A lone aromatic residue, a phenylalanine, sits among the leucines and charged side chains of the binding site on the Hpt domain-containing protein of Agromyces atrinae.

Target: MSASTDTLDVQALARLHVDLGCDTRALRRFVDDFVALWPTRKARLVAAVDAHDTDEVTVVLLSIGSTSTMAGAAALAESCDELLREAENLSGTKLVRLAATGDMCCRELRGYVEERYAAAS

Starting minibinder: SKLGKKAAKEYRFMDKALDQFKDEIKSMYPGESEESEEYKEFLMKKFPKILREQLEKLLKRAEEEEEEEEQ

The two are predicted to dock like this:
Amino acid sequence: MSASTDTLDVQALARLHVDLGCDTRALRRFVDDFVALWPTRKARLVAAVDAHDTDEVTVVLLSIGSTSTMAGAAALAESCDELLREAENLSGTKLVRLAATGDMCCRELRGYVEERYAAAS
Amino acid sequence: SKLGKKAAKEYRFMDKALDQFKDEIKSMYPGESEESEEYKEFLMKKFPKILREQLEKLLKRAEEEEEEEEQ
């Protein structure tokens, strides 16, 4: 069964878990790192947009999109794909929406992992 | 050419994104242990594969644009 939610791709997260050798500690570490790095990546994107540095905007969107795909943050990954088509024309409104989507993905990832991938002995 | 310029930009994008990712890993895991090295190796195998897929999508789009303009 593929993921049915718009926010998370739970199959991607399950695949990451398998790729990590079914190591739940490592999966939780990846998600914790993803959440911890989100403010930094968000700030990099804002700075690149403010500087009108479209190459850096593209680089940061690729980074956010790729790590979101790995973590199962599907809504954020899709937002990055959409904005990559418009990197030269990224507006403040679009930036605010991406930031909100990322904040939501981080909250839902933390909740999902704590519920479904609780530390086991 | 326009296609050649886009390919060069996408190679540069890959390098820059990889460097940012490496810096993030280094910041998060500054020490060396068997566990952290194994985890870091996994990340350095997985991230570039996903990133390359993203870059290939951008390159394919650029190729389609070039073909349309030449007609």

All structures and effects on binding here are computed from a model of the interface, not measured. Every replacement is in the binder, whose first and second helices both meet the target. Each mutant is built on and compared with the reference, the best design so far.

## Mutant 1

Q: With glutamate 24 to lysine and tyrosine 39 to lysine, is less affinity retained?

A: Yes, far less is predicted. Glu24 pairs with target Arg41 and Arg44, and Tyr39 hydrogen-bonds to target Asp33. The mutant cannot be placed reliably, perhaps because Lys24 repels those arginines.

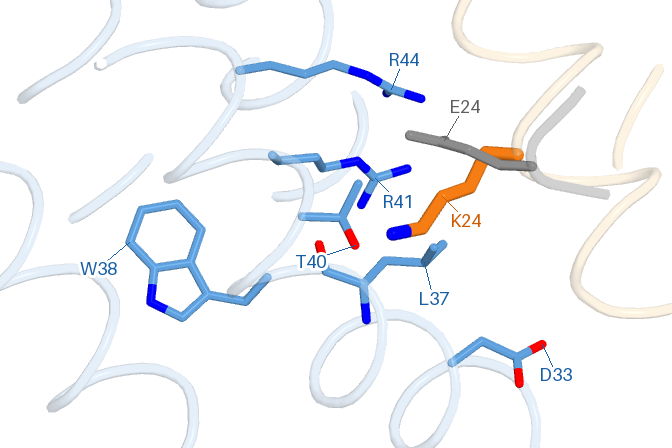
Glutamate 24 (gray) to lysine (orange), overlaid on the earlier pose, near target Arg41 and Arg44 (blue). Throughout, dashed lines are the polar contacts of just the one model drawn; some don't hold up in repeat predictions, and the text doesn't count them.

## Mutant 2

Q: Are phenylalanine 13 to asparagine, tyrosine 39 to histidine and lysine 46 to alanine an improvement or a regression?

A: A predicted improvement, and the new reference. Asn13 keeps phenylalanine's packing and adds a hydrogen bond to target Asp55. His39 trades target Asp33 for a hydrogen bond to Asp23, while Ala46 gives up a salt bridge to target Asp19. The new polar bonds may help, but credit cannot be divided.

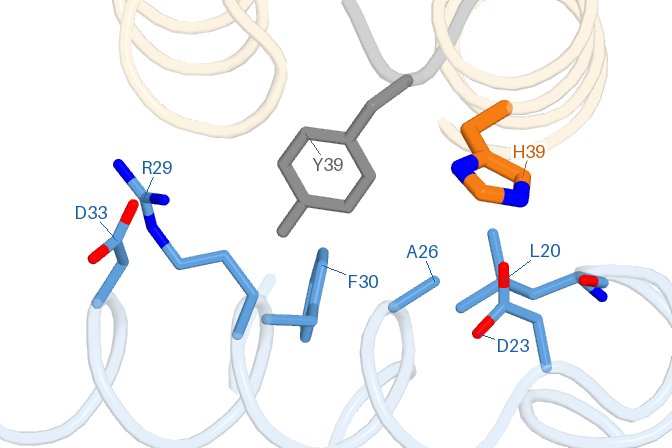
Tyrosine 39 to histidine, with target Asp23 and Asp33.

## Mutant 3

Q: Do leucine 43 to histidine and leucine 58 to phenylalanine improve binding, or are they a liability?

A: They are a large predicted liability. In the second helix, His43 still meets target Phe30, and Phe58 reaches target Arg85 as well as Leu84. However, binder Phe21 and Met28 lose Phe30, suggesting that polar histidine disturbs this hydrophobic cluster.

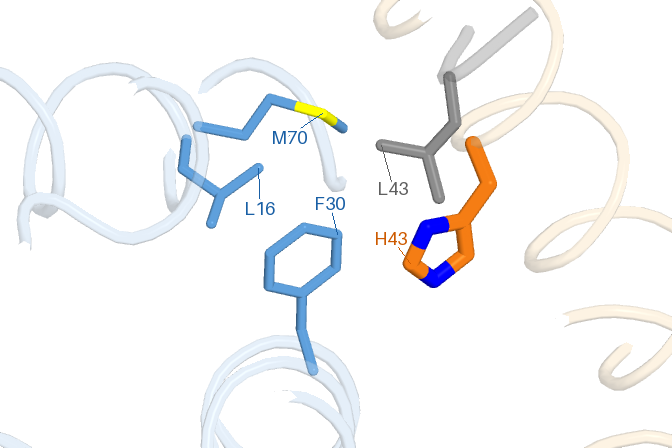
Leucine 43 to histidine, with target Phe30.

## Mutant 4

Q: Does the mutant with glutamate 24 to methionine and leucine 51 to histidine retain less affinity?

A: Yes, much less in the model. Met24 keeps target Leu37 but cannot form the Arg41 salt bridge. His51 hydrogen-bonds to target Ser66, yet sets a polar ring against Leu62. Either could be costly.

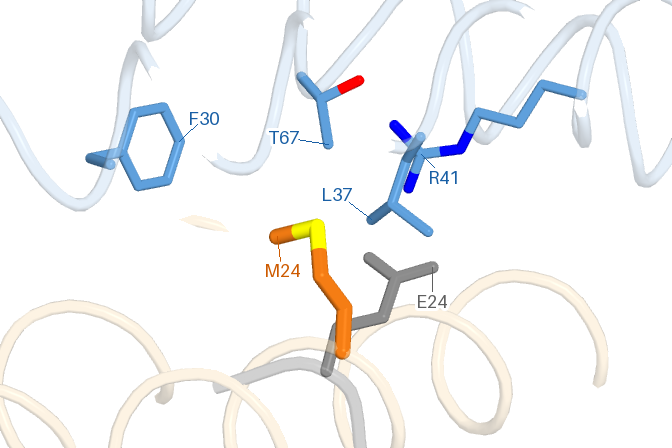
Glutamate 24 to methionine, with target Leu37 and Arg41.

## Mutant 5

Q: Is pairing phenylalanine 42 to alanine with arginine 61 to histidine an improvement or a regression?

A: A computed improvement, so both are carried forward in the new reference. Ala42 only grazes target Asp19, which phenylalanine rested against. His61 keeps contact with target Arg85 without arginine's full positive charge, plausibly easing repulsion, though neither replacement is tested alone.

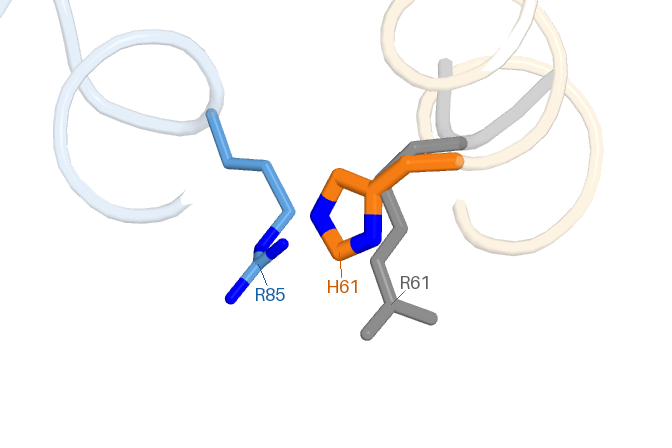
Arginine 61 to histidine, with target Arg85.

## Mutant 6

Q: Do glutamine 20 to glutamate, methionine 28 to leucine and lysine 57 to arginine help binding or hinder it?

A: Neither; they are predicted to be neutral. Glu20 turns a hydrogen bond with target Arg44 into a salt bridge, Leu28 adds contact with target Arg29, and Arg57 keeps the bridge to target Asp81. Binder Glu24 now lies near the like-charged target Asp33, possibly offsetting any gain.

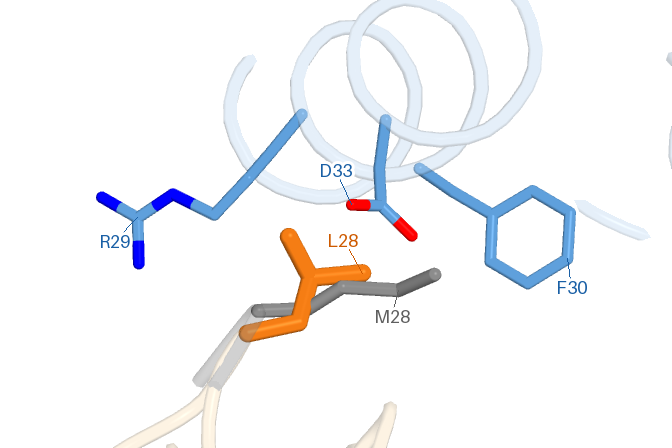
Methionine 28 to leucine, with target Arg29, Phe30 and Asp33.

## Mutant 7

Q: Is less affinity retained with lysine 9 to arginine, isoleucine 50 to alanine and glutamine 54 to leucine?

A: No, about the same is expected. Arg9 preserves the salt bridge to target Asp55, and Ala50 loses target Met70. Leu54 forfeits glutamine's hydrogen bonds to target Leu61 and Ser66, but its packing against Leu62 and Leu84 may compensate.

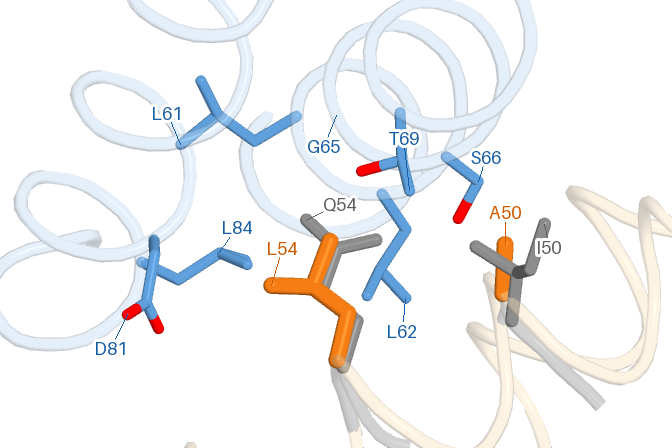
Glutamine 54 to leucine and isoleucine 50 to alanine, with target Leu62, Ser66 and Leu84.

## Mutant 8

Q: Are glutamate 10 to valine, alanine 17 to arginine and glutamate 24 to leucine an improvement or a regression?

A: A large predicted regression, with no dependable pose. Glu10 only brushes target Thr58, and Ala17 lies lightly against target Val59, Leu62 and Ser63, where arginine may not fit. Leu24 cannot pair with target Arg41.

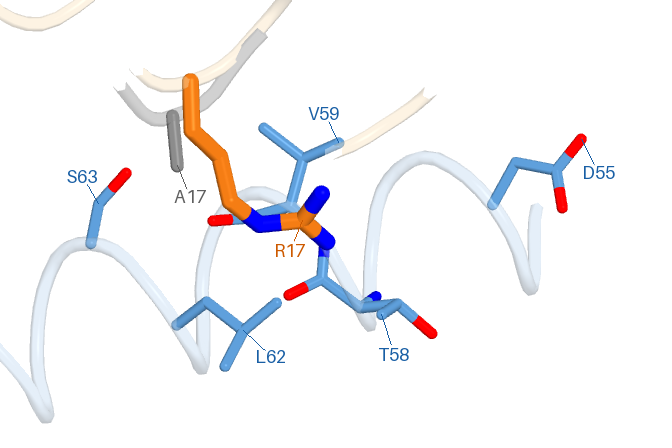
Alanine 17 to arginine, with target Val59, Leu62 and Ser63.

## Mutant 9

Q: Do glutamine 20 to glutamate and isoleucine 50 to alanine improve binding, or are they a liability?

A: Neither; the model finds them neutral. Glu20 again bridges to target Arg44, while Ala50 keeps Ser66 but loses Thr69 and Met70 on the target. The effects may be small or may cancel.

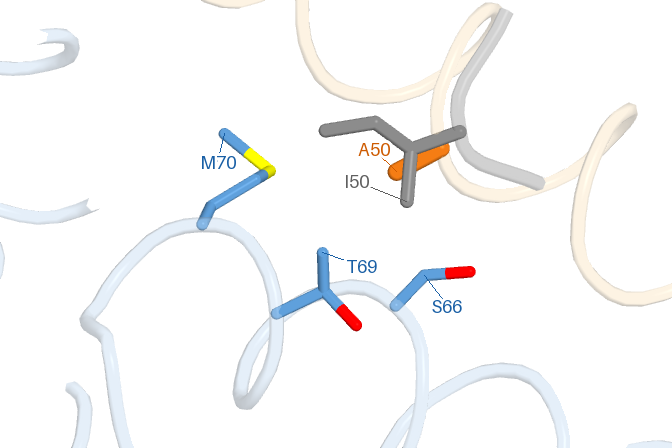
Isoleucine 50 to alanine, with target Ser66, Thr69 and Met70.

## Mutant 10

Q: With methionine 28 to isoleucine, isoleucine 50 to phenylalanine and glutamine 54 to tryptophan, is less affinity retained?

A: Yes, far less by computation. Ile28 leaves target Phe30. The rings reach new target residues, Phe50 touching Arg15 and Trp54 touching Cys80, but binder Asn13 loses target Asp55. Their bulk may push the binder out of position.

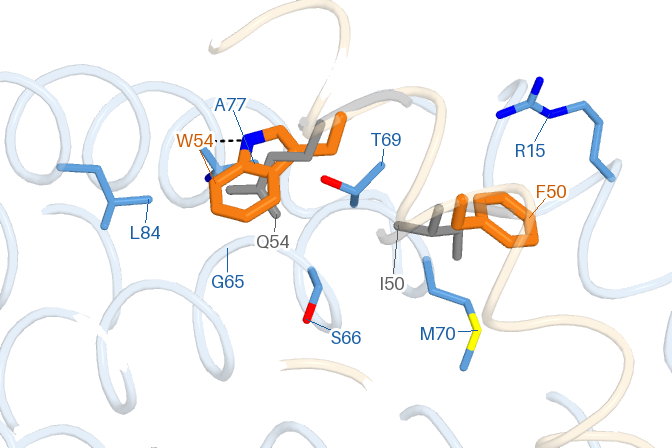
Glutamine 54 to tryptophan and isoleucine 50 to phenylalanine, with the old binder overlaid on the new pose, near target Arg15, Thr69 and Leu84.

## Mutant 11

Q: Are methionine 28 to leucine and lysine 57 to arginine an improvement or a regression?

A: Neither; predicted binding is on par. These conservative replacements keep contact with target Phe30 and the bridge to Asp81. Mutant 6 differs only by Glu20, so that charge appears to add little.

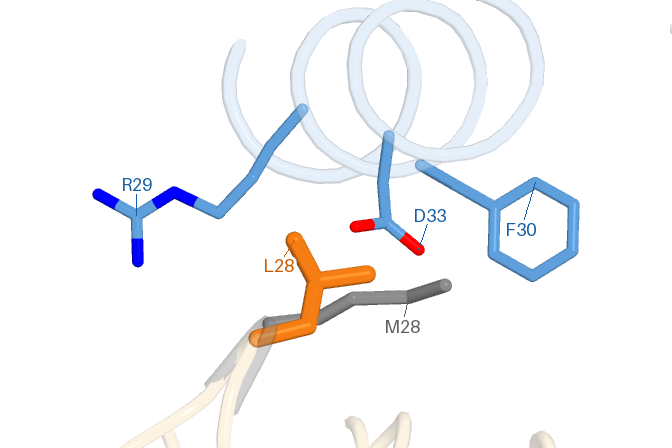
Methionine 28 to leucine, with target Arg29, Phe30 and Asp33.

## Mutant 12

Q: Do asparagine 13 to leucine, tyrosine 29 to leucine and isoleucine 50 to leucine help binding or hinder it?

A: They are predicted to hinder it. Leu13 cannot hydrogen-bond to target Asp55. In the loop, Leu29 loses tyrosine's hold on target Ala26 and Arg29, while Leu50 loses target Ser66. The missing hydrogen bonds are a plausible cause.

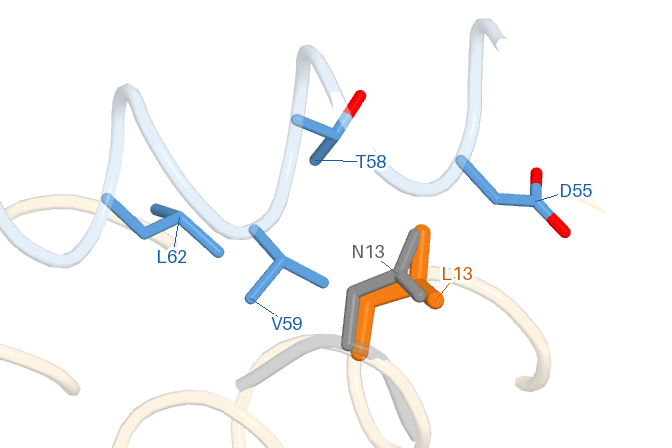
Asparagine 13 to leucine, with target Asp55, Thr58 and Val59.

## Mutant 13

Q: Does the mutant with methionine 14 to arginine, leucine 51 to phenylalanine and leucine 58 to phenylalanine retain less affinity?

A: Yes, much less is expected. Arg14 loses a light touch on target Leu62, Phe51 keeps Leu62 but loses target Ser66, and Phe58 leaves target Leu84. Binder Gln54 also slips off Leu62, suggesting that the rings fit poorly.

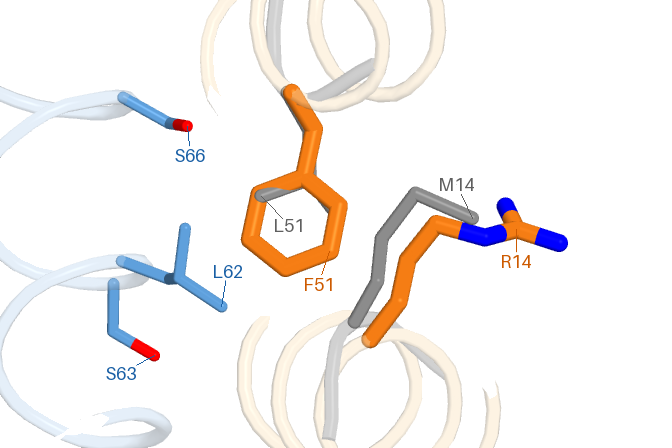
Leucine 51 to phenylalanine and methionine 14 to arginine, with target Leu62 and Ser66.

## Mutant 14

Q: Are histidine 39 to isoleucine and glutamine 54 to lysine an improvement or a regression?

A: Neither; they are modelled as on par. Ile39 keeps target Ala26 but loses the Asp23 hydrogen bond, which therefore seems dispensable. Lys54 leaves target Leu62 and Leu84 and takes over the bridge to Asp81 from binder Lys57.

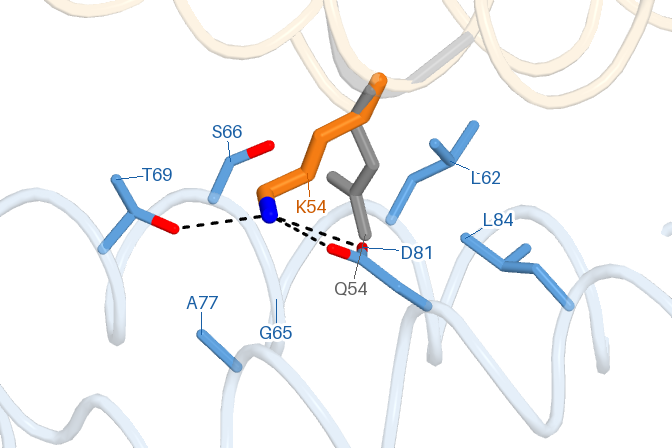
Glutamine 54 to lysine, with target Leu62, Asp81 and Leu84.

## Mutant 15

Q: Do lysine 16 to glutamate and glutamate 24 to lysine improve binding, or are they a liability?

A: They are a severe predicted liability, and the pose is uncertain. Lys16 normally rests on target Val59. As in mutant 1, reversing the charge at position 24 probably turns attraction to target Arg41 into repulsion.

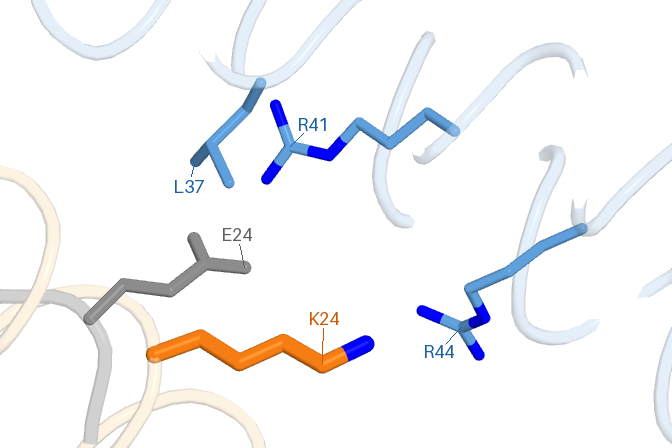
Glutamate 24 to lysine, overlaid on the earlier pose, with target Leu37, Arg41 and Arg44.

## Mutant 16

Q: Is less affinity retained with methionine 28 to tyrosine, histidine 39 to arginine and histidine 61 to tryptophan?

A: No, about the same is predicted. Tyr28 keeps target Phe30 and adds Leu37, Arg39 forms a salt bridge with target Asp23, and Trp61 stays on target Arg85. These positions seem to accept larger side chains without net gain.

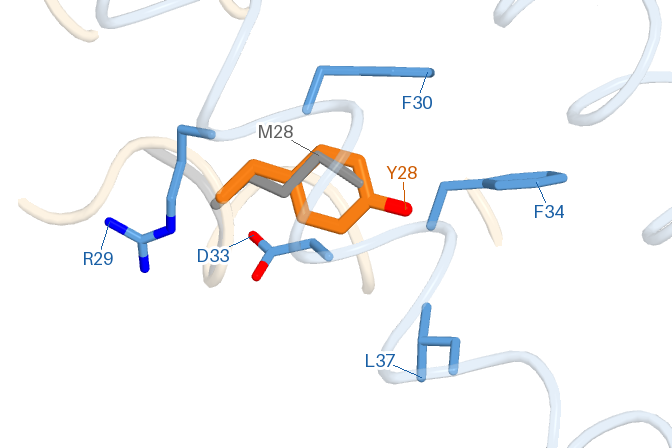
Methionine 28 to tyrosine, with target Phe30, Asp33 and Leu37.

## What the target wants

Mutant 5 is the overall best, carrying Asn13, His39, Ala42, Ala46 and His61. It is predicted to bind far better than the start, with a confidently modelled interface.

Final binder: SKLGKKAAKEYRNMDKALDQFKDEIKSMYPGESEESEEHKEALMKAFPKILREQLEKLLKHAEEEEEEEEQ

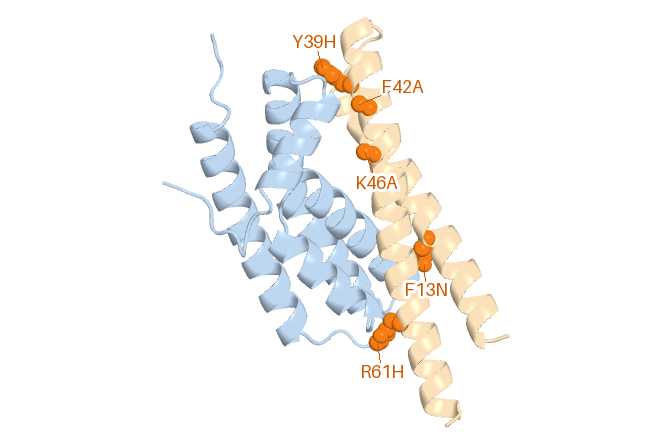
The final complex, with the target pale blue, the binder pale orange and side chains that differ from the start as orange spheres.

The predictions favor glutamate at binder position 24, facing target Arg41. Every mutant lacking it fares far worse, although each carries other replacements too. They also favor hydrophobic cover for target Phe30 from binder Phe21, Met28 and Leu43, with binder Phe47 on target Thr67 and Met70, and leucines at 51 and 58 against target Leu62 and Leu84.

Around this core, the favored binder offers positive charges to target Asp55 and Asp81, hydrogen bonds from Asn13 and Tyr29, and a largely uncharged residue beside target Arg85. Binder positions 20, 28, 39 and 54 allow some variety, and 42 and 46 can be small.

The predictions argue against removing or reversing the charge at 24. More tentatively, since these replacements never come alone, they argue against arginine at 17, histidine at 43 or 51, and large rings at 50, 51, 54 or 58.